# Fitting a minibinder to a Pseudoalteromonas alkylhydroperoxidase

The binder covers a mostly helical surface of an alkylhydroperoxidase from Pseudoalteromonas, where nonpolar and aromatic side chains lie among charged and polar ones. Every structure and every change in binding described here is computed, not measured.

Target sequence: MHSINYHQLAPNALNILLQQEAYLKNAFNDSQWLSLTLWDLVKMRVSQMNRCAYCIEMHSQSALAQGESLERLLALNAWQNSSLFTKSEKAILHWAERITNNADVGSEELSELREHLDERSICDLTFAINAINSWNRVARAFNS

Starting minibinder, 75 residues: NKKKELLQFVRMMLSKLEYFLEALKKVKKEAEDEGDDDLAASVAKVINALTVFLVFFEHMDFFLKRQLRKEEDDD

Predicted starting complex, target first:
């Protein structure tokens, strides 16, 4: 059965997603609290959780090209028990998983993030998590 | 073949966009340091527009590499 060609049928919707991605790229690159490497790590973990094979391929290649280690990518699905990730990274990965699973978040989770990020960065991180979830769901829905 | 030629063009565009964006960020920083807010704002608009092109070409690069790998596997 033919997959729907959403690139052809909905190019303007994709352009809106690309504009958000451009904002996030500059925000992560220009931040003293965030980084492009961290963004790829978050995109990779969320893509694993959403089982988006296309997205996993894209983000693992991007992460490796930016100097990420294969060992960290292989350990990512067990990040909680790994010494390969910093406390800041673990707080961020925990936040990403809670939002992706629609789990309750409250003052405790937010307080943990505040130990590592300013409030602007927490906002940008949260929009980045939602953006990759959106990309994953479109890619998965149409078998891209 | 045409897909390989397009991929080479896309990679050239990525390299040039990265160079221009780095140069523009330096110009924006210098304008800010000199208090030239109008120039800094104008340069920021160009940076934003070129970043959308950069992201577009990054997606094309991945798409074309994947397409070419599929053609090799099918041959």
């Amino acid at each position: 059965m033919h997959s729907i060609n959403y690139h052809q049928l909905a190019p303007n919707a994709l352009n809106i997603l690309l504009q958000q991605e451009a904002y996030l790229k500059n925000a992560f690159n220009d931040s003293q609290w965030l980084s492009l490497t961290l963004w790829d790590l978050v995109k990779m973990r969320v893509s694993q959780m959403n089982r988006c094979a296309y997205c996993i391929e894209m983000h693992s290649q991007s992460a490796l090209a930016q100097g990420e280690s294969l060992e960290r990518l292989l350990a990512l699905n067990a990040w909680q028990n790994s010494s390969l990730f910093t406390k800041s990274e673990k707080a961020i990965l925990h936040w990403a998983e809670r939002i992706t699973n629609n789990a309750d978040v409250g003052s405790e989770e937010l307080s943990e993030l505040r130990e590592h990020l300013d409030e602007r960065s927490i906002c940008d991180l949260t929009f980045a998590i939602n953006a990759i979830n959106s990309w994953n769901r479109v890619a998965r829905a149409f078998n891209s | 073949n045409k897909k390989k030629e397009l991929l080479q063009f896309v990679r050239m565009m990525l390299s040039k966009l990265e160079y221009f964006l780095e140069a523009l960020k330096k110009v924006k920083k210098e304008a800010e340091d000199e208090g030239d807010d109008d120039l800094a704002a104008s340069v920021a608009k160009v940076i934003n527009a070129l970043t959308v092109f950069l992201v577009f070409f990054e997606h094309m690069d991945f798409f074309l590499k994947r397409q070419l790998r599929k053609e090799e596997d099918d041959d």

The binder meets this surface mainly through its second helix. Its Thr51, Val52, Leu54, Val55 and Glu58 face the target's stretch from Glu21 to Asn26. Binder His59 reaches target Leu18, Glu21, Met58 and Trp135, while binder Phe62, Arg66 and Arg69 gather around target Tyr54 and Glu57. Each mutant is made from, and compared with, the best design so far, called the baseline.

## The Tyr54 patch and the polar edges

What do F63L and R66M do to the starting design? The mutant comes out behind in the prediction and is set aside. Binder Arg66 rests on target Tyr54 and forms a salt bridge with Glu57, whereas neutral methionine merely lies against Glu57. Position 63 shifts from grazing Tyr54 to contacting target His7, and binder His59 loses its hydrogen bond to Glu21. The lost polar pairings may contribute, but neither replacement is tested alone.

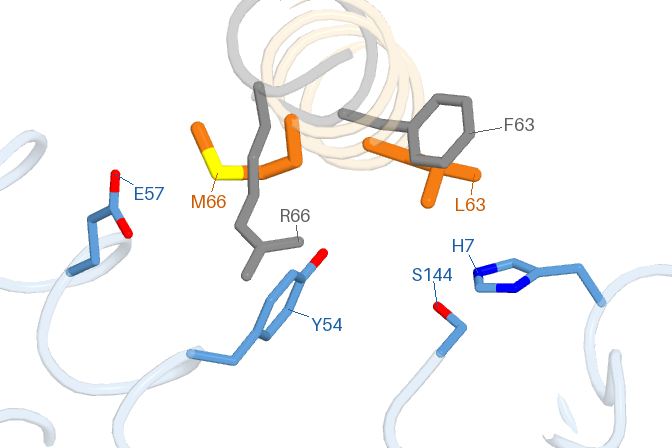
R66M and F63L near target His7, Tyr54 and Glu57, with old side chains gray, new ones orange and target residues blue. Here and below, any dashes link polar atoms that lie close in one sampled model; some don't hold up in repeat predictions, and the text doesn't count them.

How does the binder fare with K25R and K65R? It is expected to be a stronger binder and becomes the baseline. Binder Arg65 hydrogen-bonds to target Gln61, which lysine only brushes. In the binder's first helix, Arg25 skims target Asn26, Asn29 and Asp30, as lysine does. Arginine's broad, hydrogen-donating tip plausibly suits these polar edges, though the two effects cannot be separated.

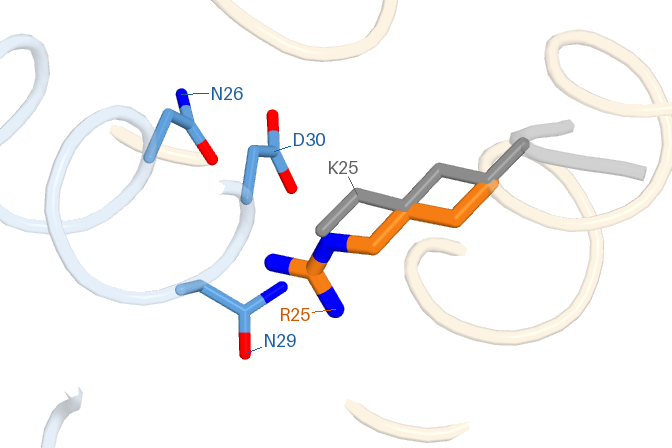
K25R beside target Asn26, Asn29 and Asp30.

What follows from I47Q with F62I? The modelled interaction gets much weaker. In the baseline, binder Ile47 grazes target Asn26, and Phe62 nestles among target Tyr54, Glu57, Met58 and Gln61. The mutant cannot be placed reliably on the target, so blaming the loss of that flat ring is only an inference.

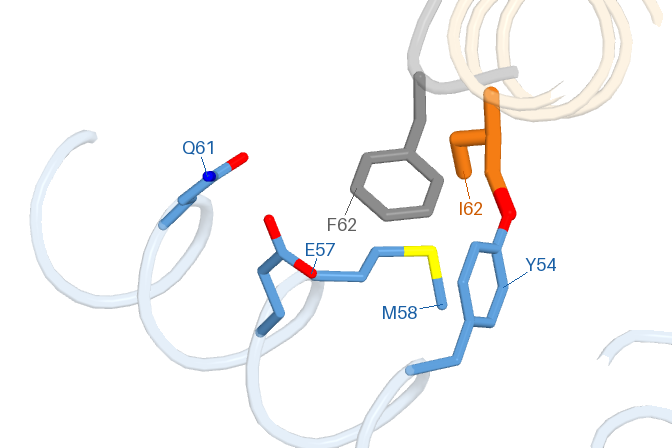
F62I with target Tyr54, Glu57, Met58 and Gln61.

Where do F62M and K70D leave the design? It falls far behind in the prediction. Binder Met62 keeps only target Met58 among the ring's partners, suggesting that a flexible chain covers this patch poorly. Binder Asp70 gives up lysine's faint contact with target Ser144, and the bridge from Arg66 to Glu57 disappears. Either replacement could contribute.

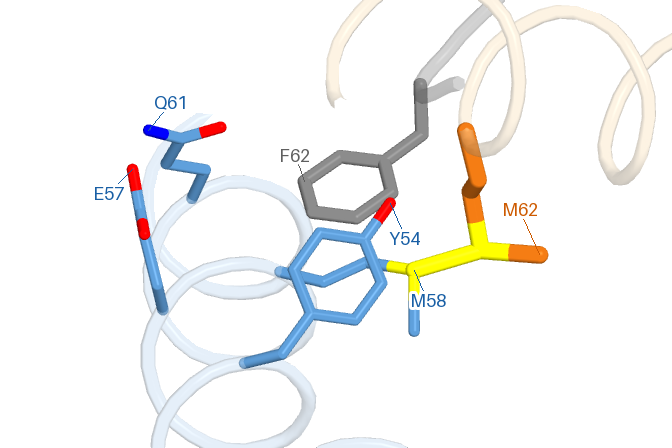
F62M among target Tyr54, Glu57, Met58 and Gln61.

What happens with V55T and R66W? Predicted binding stays about the same, and so the baseline stands. Binder Thr55 retains valine's contacts with target Leu18 and Glu21 but loses Ala22. Binder Trp66 lies against Tyr54 and Glu57 without a salt bridge, and Phe63 gains target His7. Added packing may offset the missing charge pair and the loss of His59's bond to Glu21.

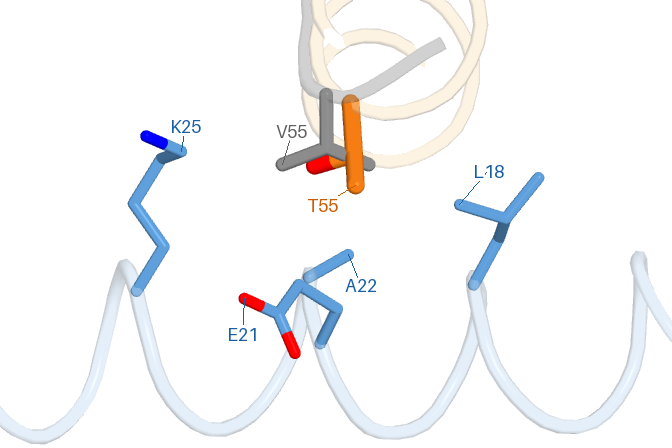
V55T facing target Leu18, Glu21, Ala22 and Lys25.

How does R25N alone compare? It is a poorer predicted binder. Binder Asn25 grazes only target Asp30, while arginine also approaches Asn26 and Asn29. Such faint contacts explain little, although a long, positive side chain may be favored near the acidic Asp30.

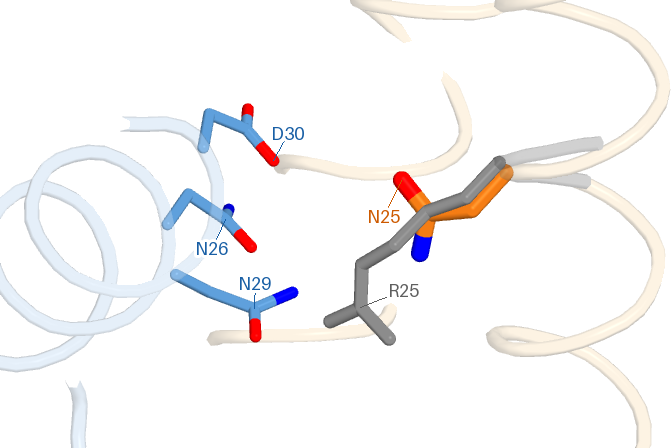
R25N near target Asn26, Asn29 and Asp30.

What is the effect of I47F and F62W? The mutant is expected to be a much weaker binder. Binder Phe47 settles against target Asn26, and Trp62 keeps phenylalanine's partners while adding a hydrogen bond to Tyr54. However, binder His59 loses target Glu21 and Met58, and Thr51 loses target Lys25. The larger side chains may gain locally while disturbing the fit of the helix.

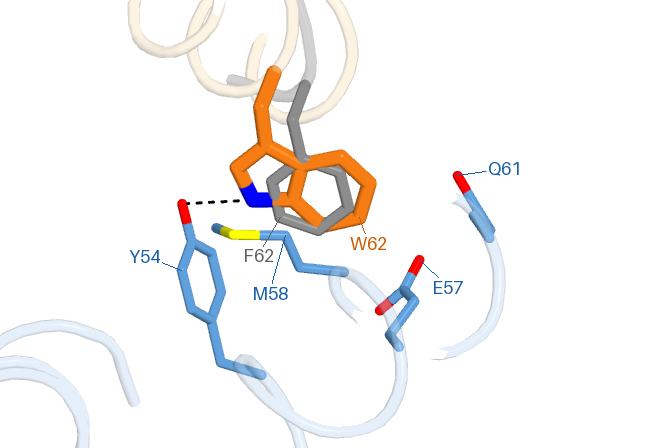
F62W against target Tyr54, Glu57, Met58 and Gln61.

## From target Lys25 to Glu57

What does L54K change? The modelled interaction gets weaker. Binder Leu54 leans on target Lys25, and lysine instead brings a positive charge close to another. Repulsion is the likely cause, and binder His59 also loses its contacts with target Leu18 and Glu21.

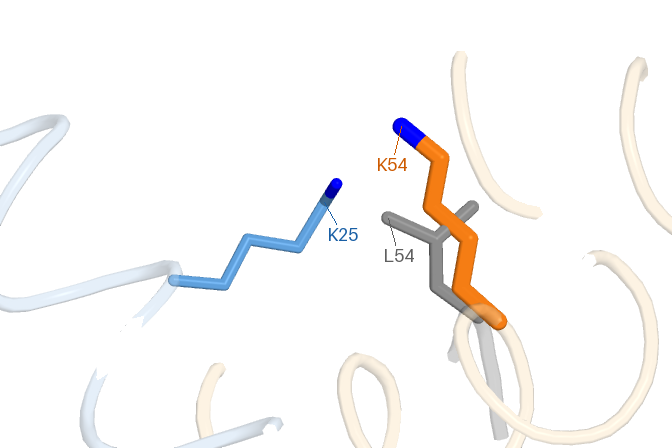
L54K next to target Lys25.

How do N48D and F62K play out? This mutant comes out behind in the prediction. Binder Asp48 preserves asparagine's hydrogen bond to target Asn26, but Lys62 touches only Met58. Binder His59 also trades target Glu21 and Met58 for His7 and Leu14. The contacts point toward the missing ring, without excluding an effect of the new charge at 48.

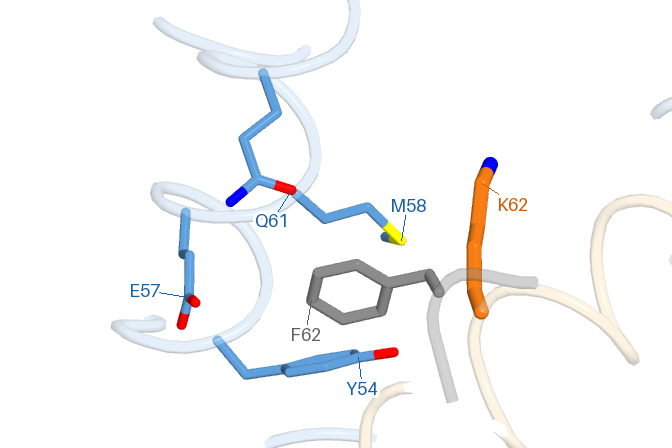
F62K beside target Tyr54, Glu57, Met58 and Gln61.

What about I47Q paired with R66L? The result is a far poorer predicted binder. Binder Gln47 brushes target Asn26 just as isoleucine does. Leu66 keeps target Tyr54 but cannot pair with Glu57, and binder His59 parts from Glu21 and Met58. Since the Trp66 mutant tolerates losing the same salt bridge, that loss alone may not explain so large a drop.

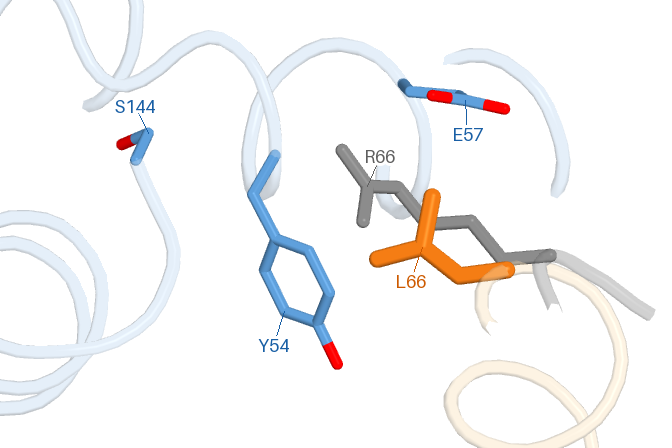
R66L near target Tyr54, Glu57 and Ser144.

How does the design respond to I47M and N48F? It is expected to bind more weakly. Binder Met47 makes no lasting contact, and Phe48 exchanges a hydrogen bond to target Asn26 for packing against Ala22 and Tyr23. Binder Thr51 loses its hold on Asn26 too, so the new nonpolar contact may not repay the lost polar ones.

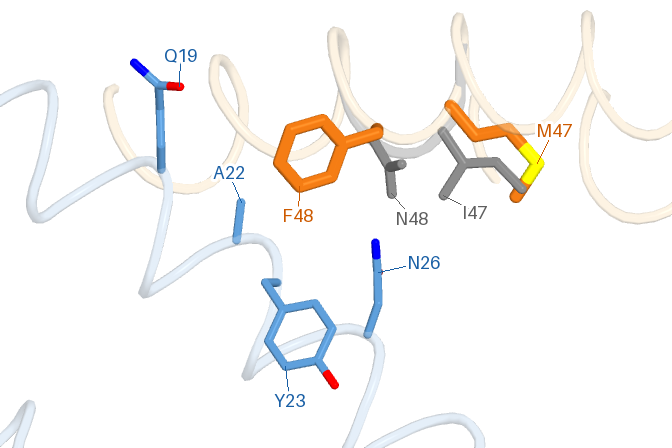
N48F and I47M with target Gln19, Ala22, Tyr23 and Asn26.

What does F62R do by itself? The modelled interaction gets far weaker. Binder Arg62 retains target Met58 but loses Tyr54, Gln61 and even the oppositely charged Glu57. Binder His59 leaves target Glu21, Met58 and Trp135 for His7. This isolated replacement suggests that phenylalanine both covers its own patch and helps seat its neighbor.

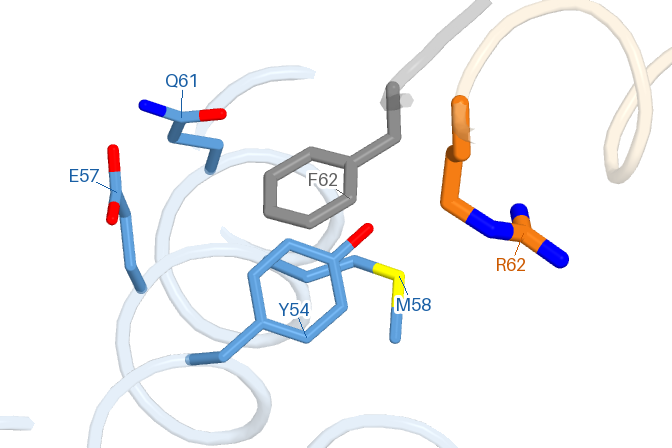
F62R among target Tyr54, Glu57, Met58 and Gln61.

## The flanks at Asp30 and Glu57

How do K28P and R69N affect the design? Together they make a poorer predicted binder. Binder Asn69, short and neutral, loses arginine's salt bridge to target Glu57. Pro28 loses lysine's light contact with target Asp30, and proline can also disrupt a helix. Either could account for the decline.

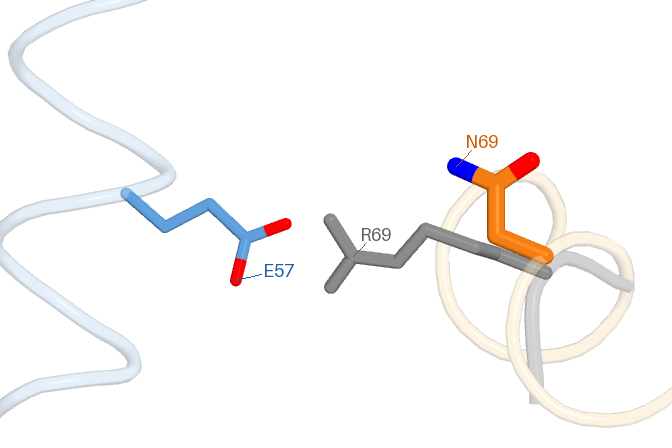
R69N opposite target Glu57.

What comes of R25E and N48R? The mutant finishes behind the baseline in the prediction. Binder Glu25 puts a negative charge near target Asp30, while Arg48 only skims Asn26, to which asparagine hydrogen-bonds. Repulsion and the lost bond are both plausible causes, and the former agrees with the charge preference suggested by R25N.

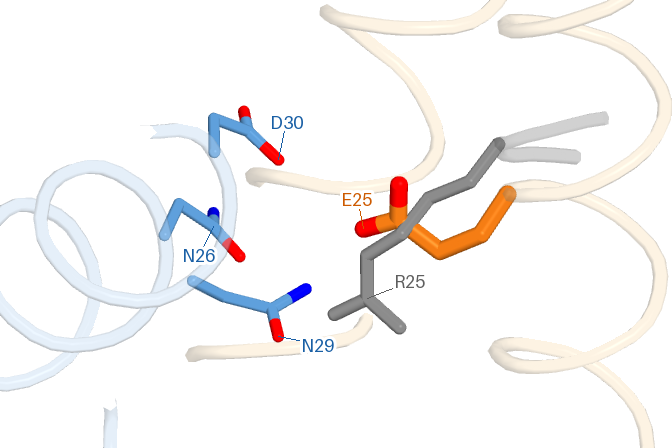
R25E beside target Asn26, Asn29 and Asp30.

## The target helix from Glu21 to Asn26

Where do A44Q and H59R take the design? It comes out ahead in the prediction, and both replacements join the baseline. Binder Arg59 turns histidine's hydrogen bond with target Glu21 into a salt bridge and keeps Trp135, while giving up Leu18 and Met58. Gln44 just reaches target Asn26, which alanine does not. The charge pair seems the likelier contributor, but no mutant isolates it.

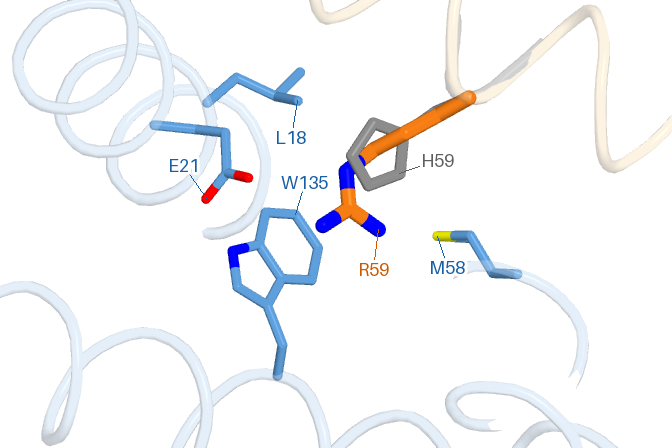
H59R with target Leu18, Glu21, Met58 and Trp135.

What does N48F do alone on this baseline? The modelled interaction is essentially unchanged, and the replacement is not kept. Here binder Asn48 only grazes target Asn26, so there may be little to lose. Phe48 lies against target Gln19, Ala22 and Tyr23, and binder Arg59 picks up Met58, yet the added contact brings no clear predicted benefit.

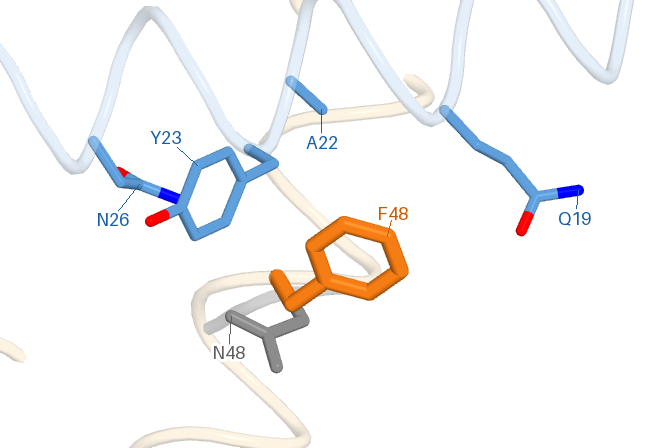
N48F facing target Gln19, Ala22, Tyr23 and Asn26.

How does L54E fare? It is a better predicted binder and becomes the baseline. Binder Glu54 forms a salt bridge with target Lys25 where leucine only packs, and Arg59 gains contact with Met58. Glutamate beats leucine here in the prediction, while lysine earlier trails leucine, which supports charge complementarity as the explanation.

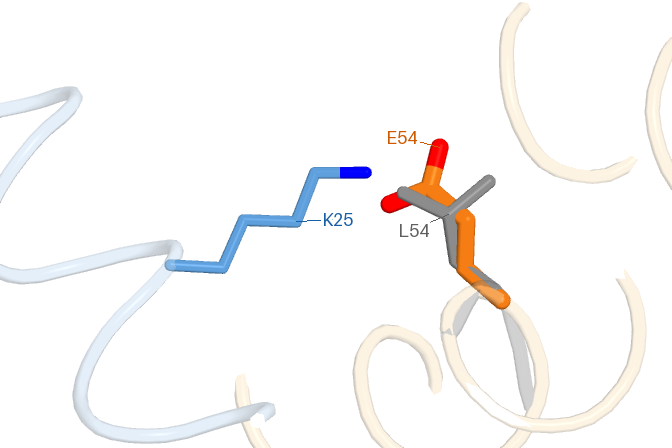
L54E next to target Lys25.

What results from I47Q and T51F? The mutant is expected to be a much weaker binder. Binder Thr51 fits against target Ala22, Lys25 and Asn26 and hydrogen-bonds to Asn26, whereas phenylalanine only leans on Asn26. Gln47 has no stable contact, and binder Arg25, Val52 and Val55 lose target Asn26, Ala22 and Leu18, respectively. The ring may be too bulky, but every mutant containing I47Q falls far behind, so the cause is unresolved.

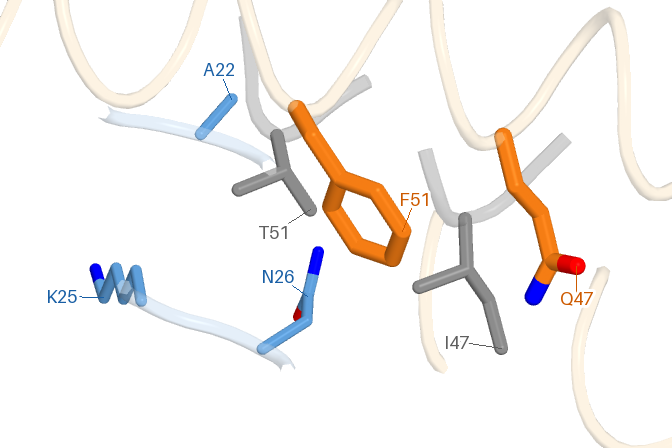
T51F and I47Q near target Ala22, Lys25 and Asn26.

## The whole interface

The best design carries K25R, A44Q, L54E, H59R and K65R. It is a far better predicted binder than the starting design, and its interface is modelled with confidence.

Final sequence: NKKKELLQFVRMMLSKLEYFLEALRKVKKEAEDEGDDDLAASVQKVINALTVFEVFFERMDFFLRRQLRKEEDDD

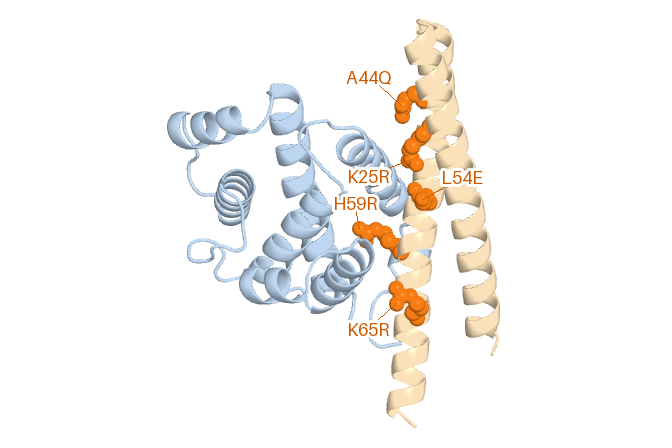
The final complex, with the target pale blue, the binder pale orange and side chains that differ from the start as orange spheres.

The predictions favor a helix with a closely fitted center. Binder position 62 is best left as phenylalanine, spanning target Tyr54, Glu57, Met58 and Gln61. Every mutant altering it does worse, though only arginine is tested alone. Compact Thr51, Val52 and Val55 cover the area around target Ala22, and Asn48 and Thr51 supply hydrogen bonds to target Asn26.

Around that center, the predictions favor complementary charges. Binder Glu54 and Glu58 meet target Lys25, binder Arg59 meets Glu21, and binder Arg66 and Arg69 meet Glu57. At the edges, long positive side chains at binder positions 25, 28 and 65 reach target Asn26, Asp30 and Gln61, respectively.

They disfavor a positive charge facing target Lys25 and a short or acidic side chain at binder position 25. With less certainty, because the replacements come in pairs, they also disfavor bulk at 51, glutamine at 47, and removing the arginines near target Glu57 without compensating packing.